Mutations in a nanobody against a putative addiction module antidote protein

The target is a putative addiction module antidote protein from Pseudomonadota.

Target sequence: MKKEKFSRLDPAEFLETEEEMRLYLQITLEENGIKSFQRALGTVARARGMNELAEKTGLGRQNLYKALTEEANPKIETISKVVEALGMKLTVSA

Starting nanobody, numbered sequentially along the chain: QVQLQESGGGLVQAGGSLRLSCAASGSTSSIFMMGWYRQAPGKEREFVAGINKFGRTRYADSVKGRFTISRDNDTVYLQMNSLKPEDTAVYYCAALVVVMTGDSEFAQYWGQGTQVTVSS

Modelled complex:
Amino acid sequence: MKKEKFSRLDPAEFLETEEEMRLYLQITLEENGIKSFQRALGTVARARGMNELAEKTGLGRQNLYKALTEEANPKIETISKVVEALGMKLTVSA
Amino acid sequence: QVQLQESGGGLVQAGGSLRLSCAASGSTSSIFMMGWYRQAPGKEREFVAGINKFGRTRYADSVKGRFTISRDNDTVYLQMNSLKPEDTAVYYCAALVVVMTGDSEFAQYWGQGTQVTVSS
Repeated sequence: MKKEKFSRLDPAEFLETEEEMRLYLQITLEENGIKSFQRALGTVARARGMNELAEKTGLGRQNLYKALTEEANPKIETISKVVEALGMKLTVSA
Repeated sequence: QVQLQESGGGLVQAGGSLRLSCAASGSTSSIFMMGWYRQAPGKEREFVAGINKFGRTRYADSVKGRFTISRDNDTVYLQMNSLKPEDTAVYYCAALVVVMTGDSEFAQYWGQGTQVTVSS
């Protein structure tokens, strides 16, 4: 129910495709840091389907949900598996 | 913080064209998408068109085929063709910015608006 006044540019309309989800994740990591990125991965995982992602990563649904929060300290390998299951790759650039 | 400056509004005859521009400045790397809204007197502000950084566009049904949104870096344009008196409104540029504060993932910023008047 998150409908705000003048929210005609609804992110839900533009967070539907893989491209839009990649953009959201990229901006979040670049501008808000790794803990925010972990939260954003959780948002994208829930939008894509937690069951599908759990199957692709080999992680339990509850473990996946817990790992993708700002407060969690998942191993980088866990984050990498989630990113790859979403069809993306972690990269480093200048 | 993001600042938006519109330009290009004015008076035009029905059937004519106008091109609106919106230049974004400040923390523009956080912009997820930009777009245009409009508000006619006595009406609620309504969505017109939006575009993301990869060029994916969306349009309100009332302007499809007549309006084209485009972008060049942090400047967004709205080409308005075949204008009708019903298009008369204040046009506002808007930006949806990724934030990660409290419970919010996005914030929406607005320009000051530019008047478009279409005479019959």

All structures and binding effects described here are computed rather than measured.

Trial 1. In silico, I31A/F54Y/V98T/G102V should lower affinity relative to the starting design, the initial template. In the template, binder Phe54 (CDR2) rests on target Glu19 and Leu23, and binder Val98 (CDR3) on target Tyr24, Ile27 and Thr28. Adding hydroxyls to these largely nonpolar contacts may be costly, but the variant has no reliable pose and no mutation can be singled out.

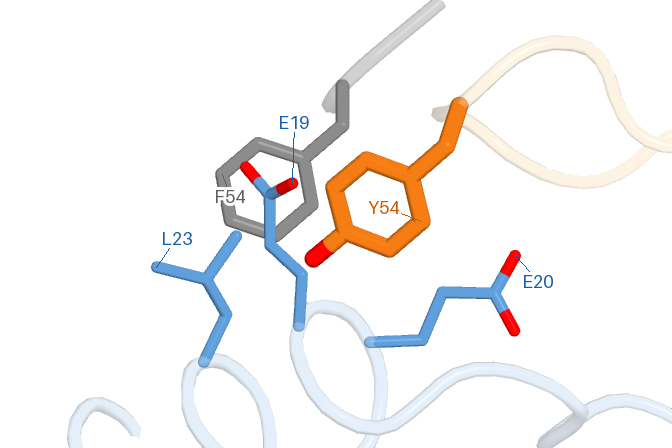
F54Y near target Glu19, Glu20 and Leu23, with the old side chain gray, the new one orange and target residues blue. In every panel, a dashed line is a polar contact in that particular model; some don't hold up in repeat predictions, and the text doesn't count them.

Trial 2. Under G102R/F106W, both in CDR3, the interface is predicted to weaken. In the template, the backbone of binder Gly102 hydrogen-bonds to target Arg39, and binder Phe106 lies against target Pro11 and Tyr24. Repulsion between arginines or crowding by tryptophan is plausible, although the variant cannot be placed with confidence.

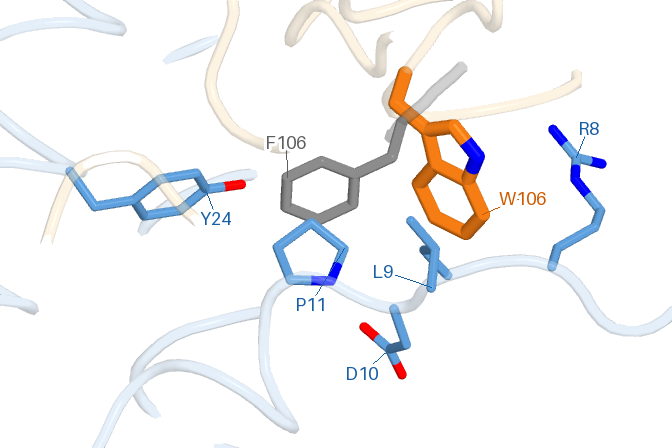
F106W with target Arg8, Leu9, Asp10, Pro11 and Tyr24.

Trial 3. If E105R is introduced in CDR3, binding is expected to be impaired. Binder Glu105 forms a salt bridge with target Arg39 and hydrogen bonds with target Tyr24 and Thr43. The new contacts are uncertain, but a long, positive side chain probably sits poorly beside Arg39.

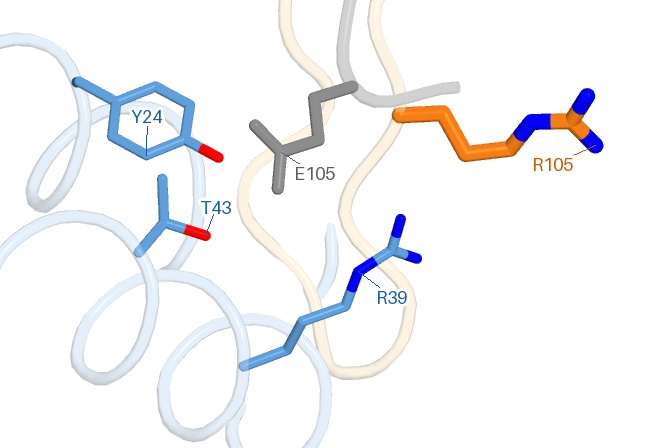
E105R overlaid on the template pose, with target Tyr24, Arg39 and Thr43.

Trial 4. The binder is altered by S29Y/M33Y/F54Y/V98N, and its modelled grip loosens. In the template's CDR1, Ser29 hydrogen-bonds to target Glu31, and Met33 contacts target Leu9 and Phe14. Bulky tyrosines, or a polar amide replacing binder Val98, could disturb the fit, but no dependable structure distinguishes these possibilities.

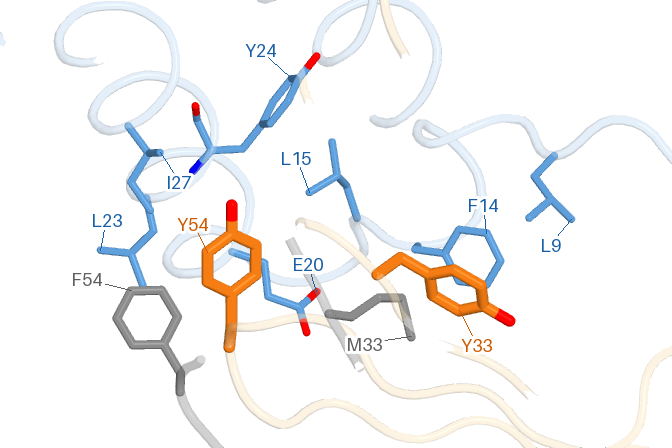
F54Y and M33Y with target Leu9, Phe14, Glu20, Leu23 and Tyr24.

Trial 5. The predicted effect of A94P is reduced target engagement. Binder Ala94, at the base of CDR3, only grazes target Leu9, and the variant's pose is unresolved. Proline restricts the backbone and lacks an amide hydrogen, so it may distort the strand supporting the loop.

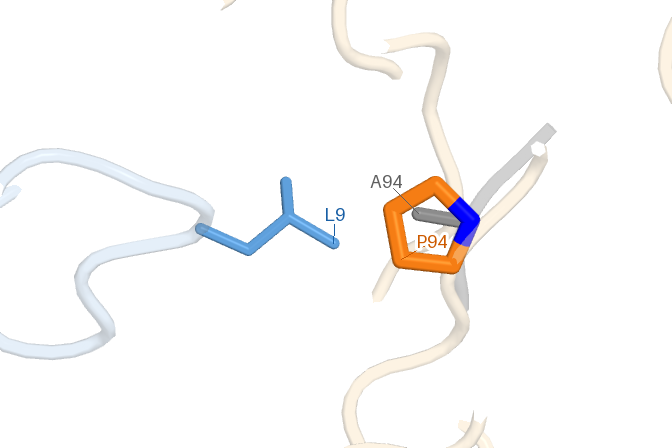
A94P with target Leu9.

Trial 6. In silico, K53G in CDR2 should raise affinity. Binder Lys53 lies against target Leu23, which glycine scarcely reaches, but its neighbours gain contacts: binder Phe32 with target Ile27, binder Asn52 with target Leu23, and binder Phe54 with target Arg22. Removing the side chain appears to let the loops settle against this target helix. K53G enters the template.

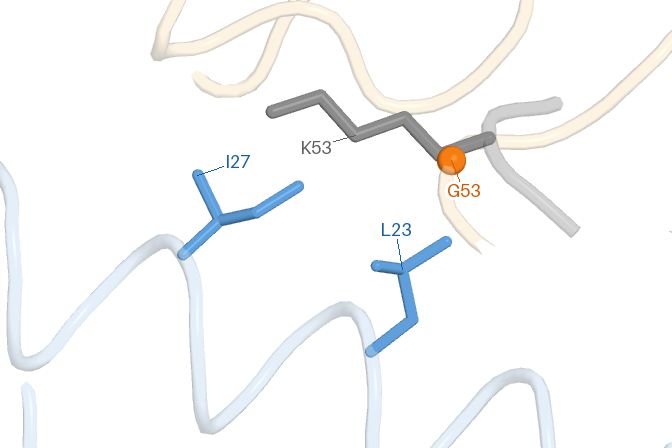
K53G with target Leu23 and Ile27.

Trial 7. Under N52D in CDR2, the computed interface becomes weaker. Binder Asn52 hydrogen-bonds to target Glu19 and touches target Leu23, whereas aspartate keeps only the Leu23 contact. The likely cause is the exchange of a hydrogen-bond donor for a negative charge beside an acidic patch.

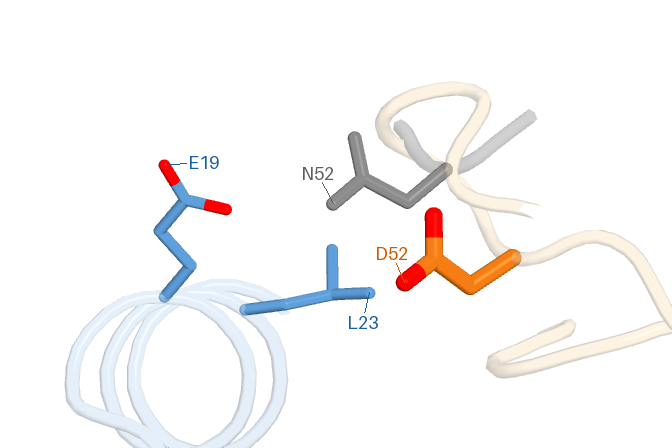
N52D with target Glu19 and Leu23.

Trial 8. If L96D/S104F is introduced in CDR3, the prediction is a severe impairment of binding. Binder Leu96 rests on target Phe14, while binder Ser104 only brushes target Arg8 and Arg39. A carboxylate against an aromatic ring is a plausible liability, but the variant lacks a credible pose and the two effects cannot be separated.

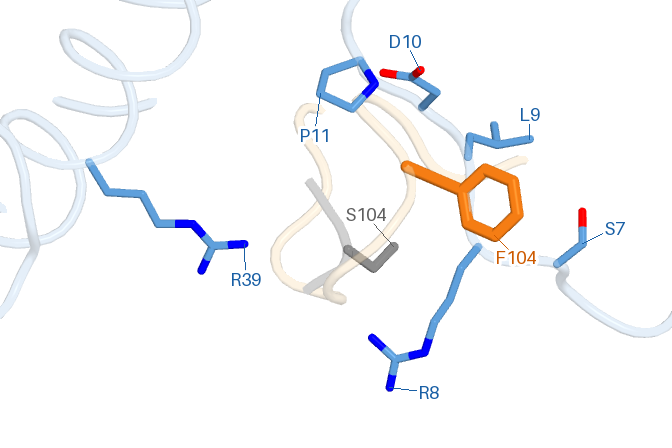
S104F overlaid on the template pose, with target Ser7 to Pro11 and Arg39.

Trial 9. The binder is altered by M100F in CDR3, which loosens its predicted grip. Phenylalanine meets the same target residues as methionine: Tyr24, Thr28, Asn32, Ser36 and Arg39. Elsewhere, binder Arg56 gains salt bridges to target Glu16 and Glu20, but the packing gained with K53G disappears. The rigid ring may change how the other loops sit.

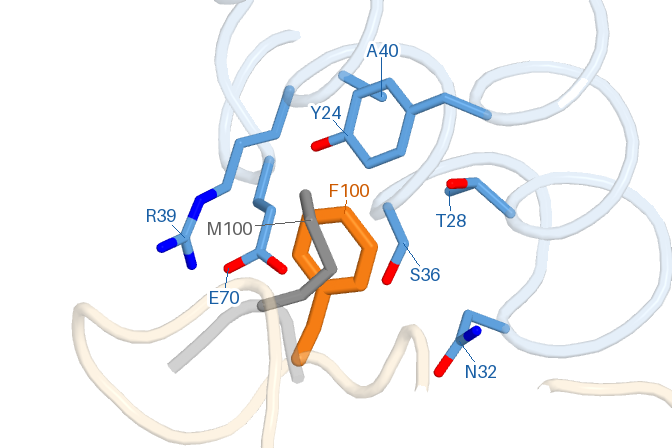
M100F with target Tyr24, Thr28, Asn32, Ser36 and Arg39.

Trial 10. With A107G in CDR3, modelled target engagement is greatly reduced. Binder Ala107 makes only marginal contact with target Phe6, so its contacts do not explain a loss this large. The variant cannot be positioned reliably, perhaps because glycine makes the loop too flexible.

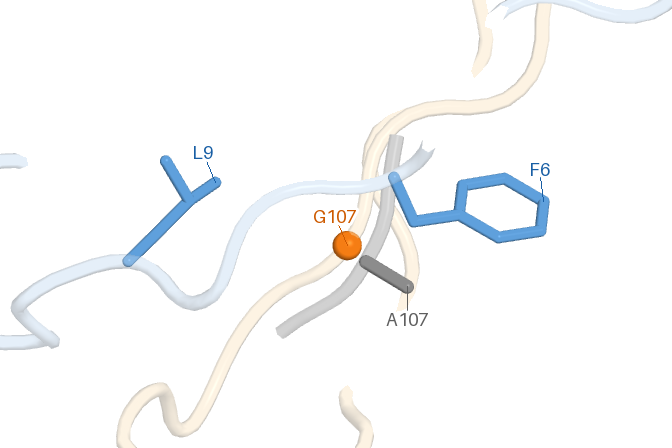
A107G overlaid on the template pose, with target Phe6 and Leu9.

Trial 11. In silico, G53I/F54D/E105W/Y109L should lower affinity sharply. No trustworthy pose emerges. Judged from the template, the mutations restore bulk at binder position 53, put an acid near target Glu19, and remove the polar bonds from binder Glu105 to target Arg39 and Thr43. Any of these may contribute, while binder Tyr109 has no steady contact to lose.

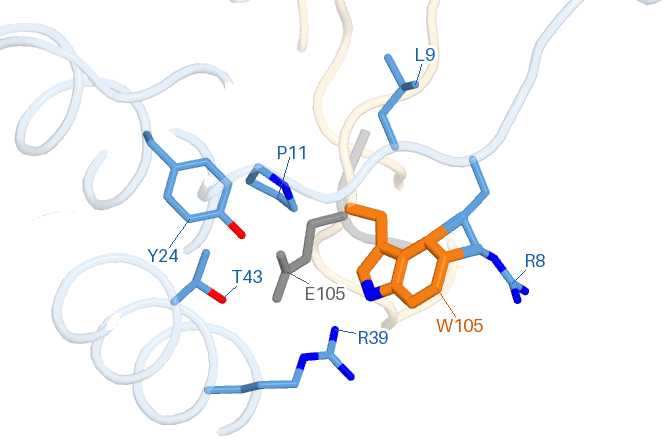
E105W with target Pro11, Tyr24, Arg39 and Thr43.

Trial 12. Under L96R, the interface is expected to become much weaker. The binder gives up the leucine that meets target Phe14, and the arginine's placement is uncertain. Together with trial 8, this suggests that the site needs a nonpolar side chain and accommodates neither charge.

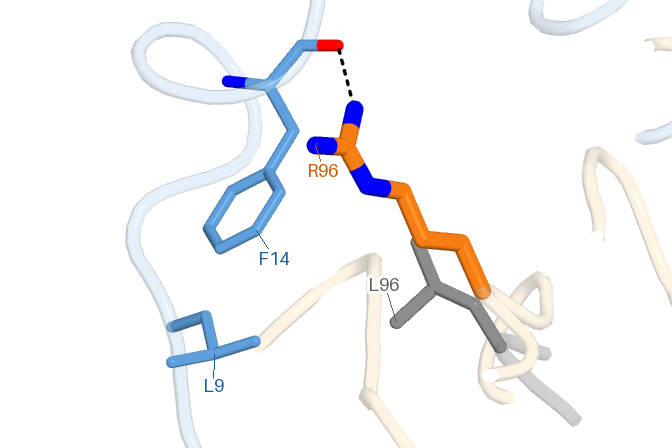
L96R with target Leu9 and Phe14.

Trial 13. If S30E/G53N/D103Y/F106L is introduced, predicted binding is severely impaired. Binder Phe106 nestles among target Pro11, Phe14 and Tyr24, a site that leucine may fill less well. The binder also gains an acid near target Glu31 and a side chain at position 53, and loses an acid near target Arg39. With no settled pose, the cause remains open.

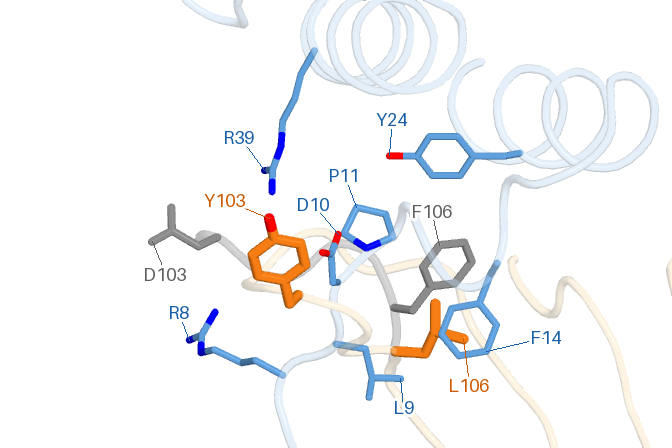
F106L and D103Y overlaid on the template pose, with target Pro11, Phe14, Tyr24 and Arg39.

Trial 14. The binder is altered by S29N/G53W, and its computed grip loosens greatly. Binder Asn29 still touches target Glu31 but lacks serine's hydrogen bond, and binder Trp53 hardly engages target Leu23. The pose shifts and the packing gained in trial 6 is lost, apparently outweighing new polar bonds to target Glu20. Bulk at position 53 is a likely contributor, although it is not isolated.

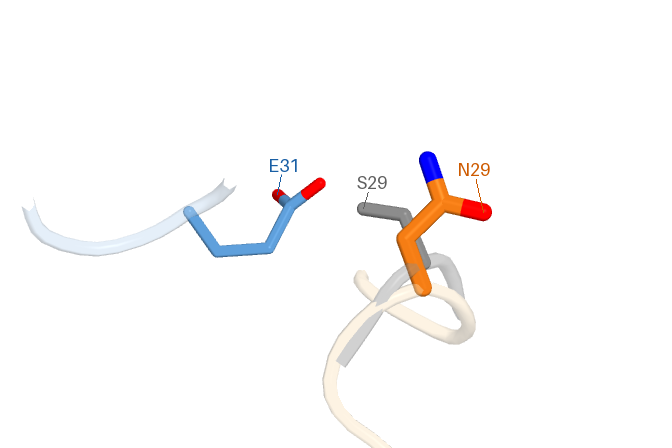
S29N with target Glu31.

Trial 15. With G102S/S104K in CDR3, predicted target engagement is comparable to the template's. The backbone hydrogen bond to target Arg39 passes from binder position 102 to Thr101, and binder Lys104 remains peripheral. Binder Trp110 gains contact with target Phe6, while binder Glu105 loses its packing against target Thr43. These changes seem to cancel, and neither mutation is retained.

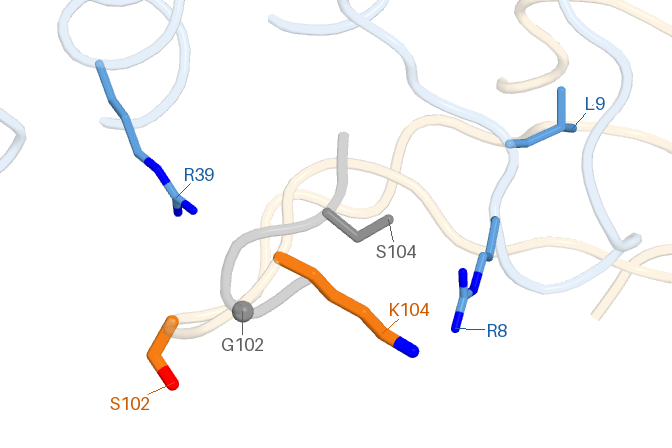
S104K and G102S with target Arg8, Leu9 and Arg39.

Trial 16. In silico, M33R/F54V/M100F/A107K should raise affinity. Binder Arg33 reaches target Phe14, whereas the template's Met33 has no stable contact. Binder Val54 keeps target Glu19 and Leu23 but releases Arg22 and Gln26, binder Phe100 keeps methionine's partners, and binder Lys107 skims target Leu9. New hydrogen bonds join binder Asn52 to target Glu20 and the binder Asp103 backbone to target Arg39. M100F alone is unfavorable, so the other mutations presumably offset or alter its effect. All four enter the template.

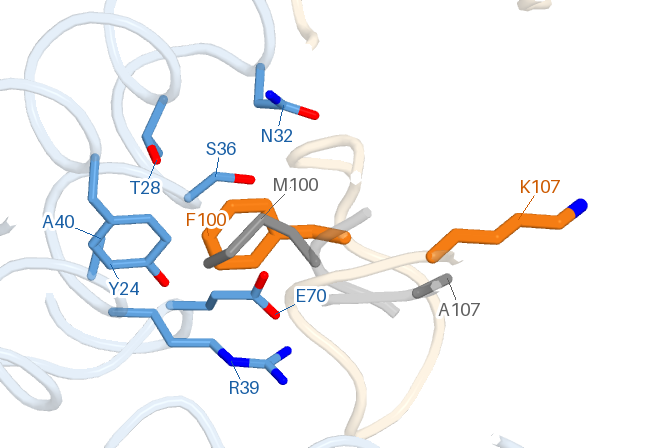
M100F and A107K, with target Tyr24, Thr28, Asn32, Ser36 and Arg39.

Trial 17. Under R58K/V99S, the interface is predicted to strengthen. In the template's CDR2, Arg58 barely reaches target Glu13 and Glu16, whereas lysine hydrogen-bonds to the Glu13 backbone and forms a salt bridge with Glu16. In CDR3, Ser99 only skims target Asn32, as valine does, and binder Ser104 gains a hydrogen bond to the target Ser7 backbone. The lysine offers the more direct explanation, but neither mutation is tested alone. Both are carried forward.

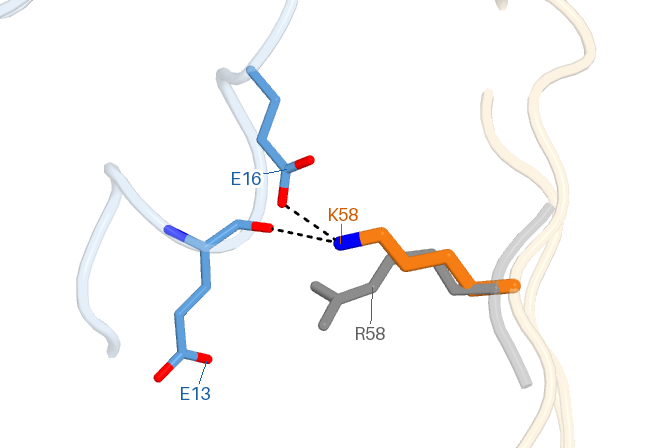
R58K with target Glu13 and Glu16.

Trial 18. If E105S is introduced, essentially no change in binding is expected. Serine keeps the hydrogen bond and packing with target Tyr24 but gives up target Thr43 and the Arg39 salt bridge. New contacts from binder Arg56 to target Thr17 and from the binder Phe100 backbone to target Asn32 may compensate. The salt bridge thus appears dispensable here, although the template keeps Glu105.

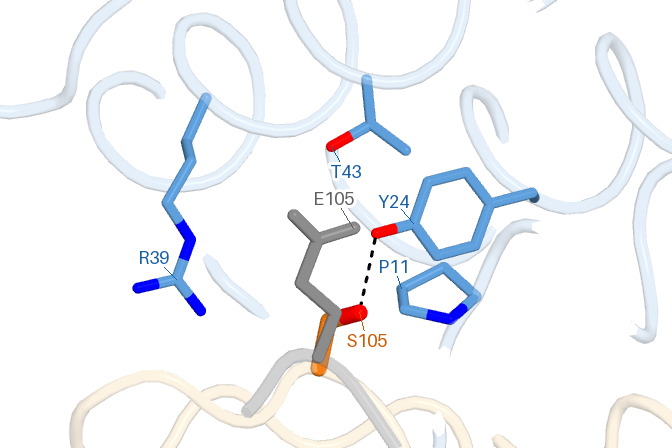
E105S with target Pro11, Tyr24, Arg39 and Thr43.

Trial 19. The binder is altered by G53M/V98N/F100L/D103Q, and its modelled grip becomes far looser. In a shifted pose, binder Met53 meets target Glu20 and Leu23, while binder Asn98 trades packing against target Tyr24 and Ile27 for a hydrogen bond to Thr28. Binder Leu100 retains only target Asn32, and the backbone bonds to target Arg39 disappear. The new contacts seem a poor exchange for this broad CDR3 surface.

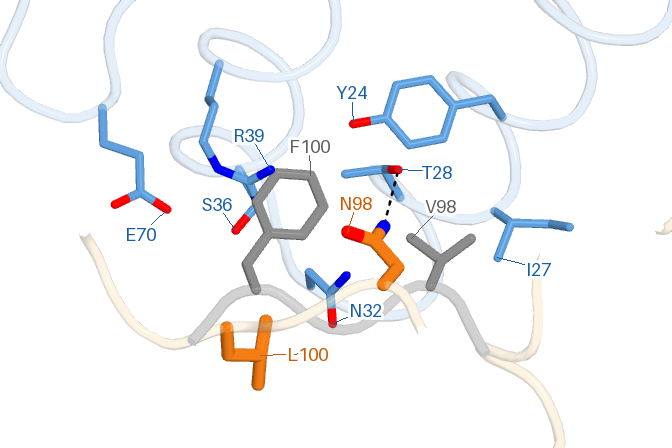
F100L and V98N with target Tyr24, Ile27, Thr28, Asn32, Ser36 and Arg39.

The best design is that of trial 17, carrying M33R/K53G/F54V/R58K/V99S/M100F/A107K. It is predicted to bind far better than the starting nanobody, with moderate confidence in the modelled interface.

Final sequence: QVQLQESGGGLVQAGGSLRLSCAASGSTSSIFRMGWYRQAPGKEREFVAGINGVGRTKYADSVKGRFTISRDNDTVYLQMNSLKPEDTAVYYCAALVVSFTGDSEFKQYWGQGTQVTVSS

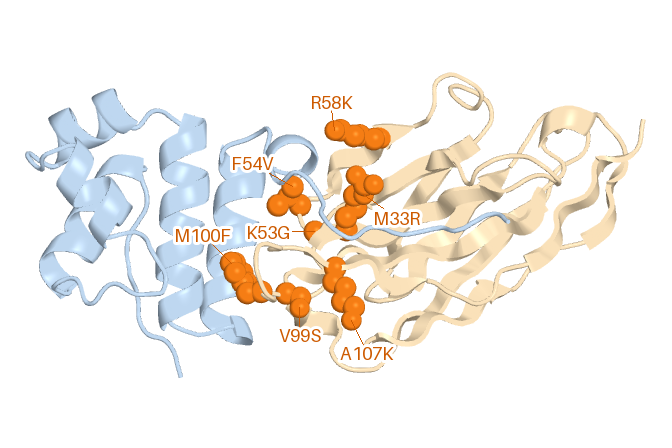
The final complex, with the target pale blue, the binder pale orange and side chains that differ from the start as orange spheres.

The predictions favor a binder that covers target Pro11, Phe14, Leu23, Tyr24 and Ile27 with nonpolar side chains: phenylalanine at binder positions 32 and 106, leucine at 96 and valine at 98. Binder Phe100 extends this surface toward target Arg39, although it is favored only in the combination with Arg33, Val54 and Lys107. Glycine is preferred at binder position 53, apparently because it allows a close approach to the target helix.

Around this core, the acidic patch of target Glu13, Glu16, Glu19 and Glu20 is best met by a hydrogen-bond donor at binder position 52 and positive side chains at 56 and 58. Binder Ser29 hydrogen-bonds to target Glu31, the CDR3 backbone engages target Arg39, and either glutamate or serine at binder position 105 can bond to target Tyr24.

On the binder, the predictions disfavor charge at position 96, an acid at 52, arginine at 105, proline at 94 and glycine at 107. Bulk at 53 and polar residues at 98 also appear best avoided, although that evidence comes mainly from combined mutations.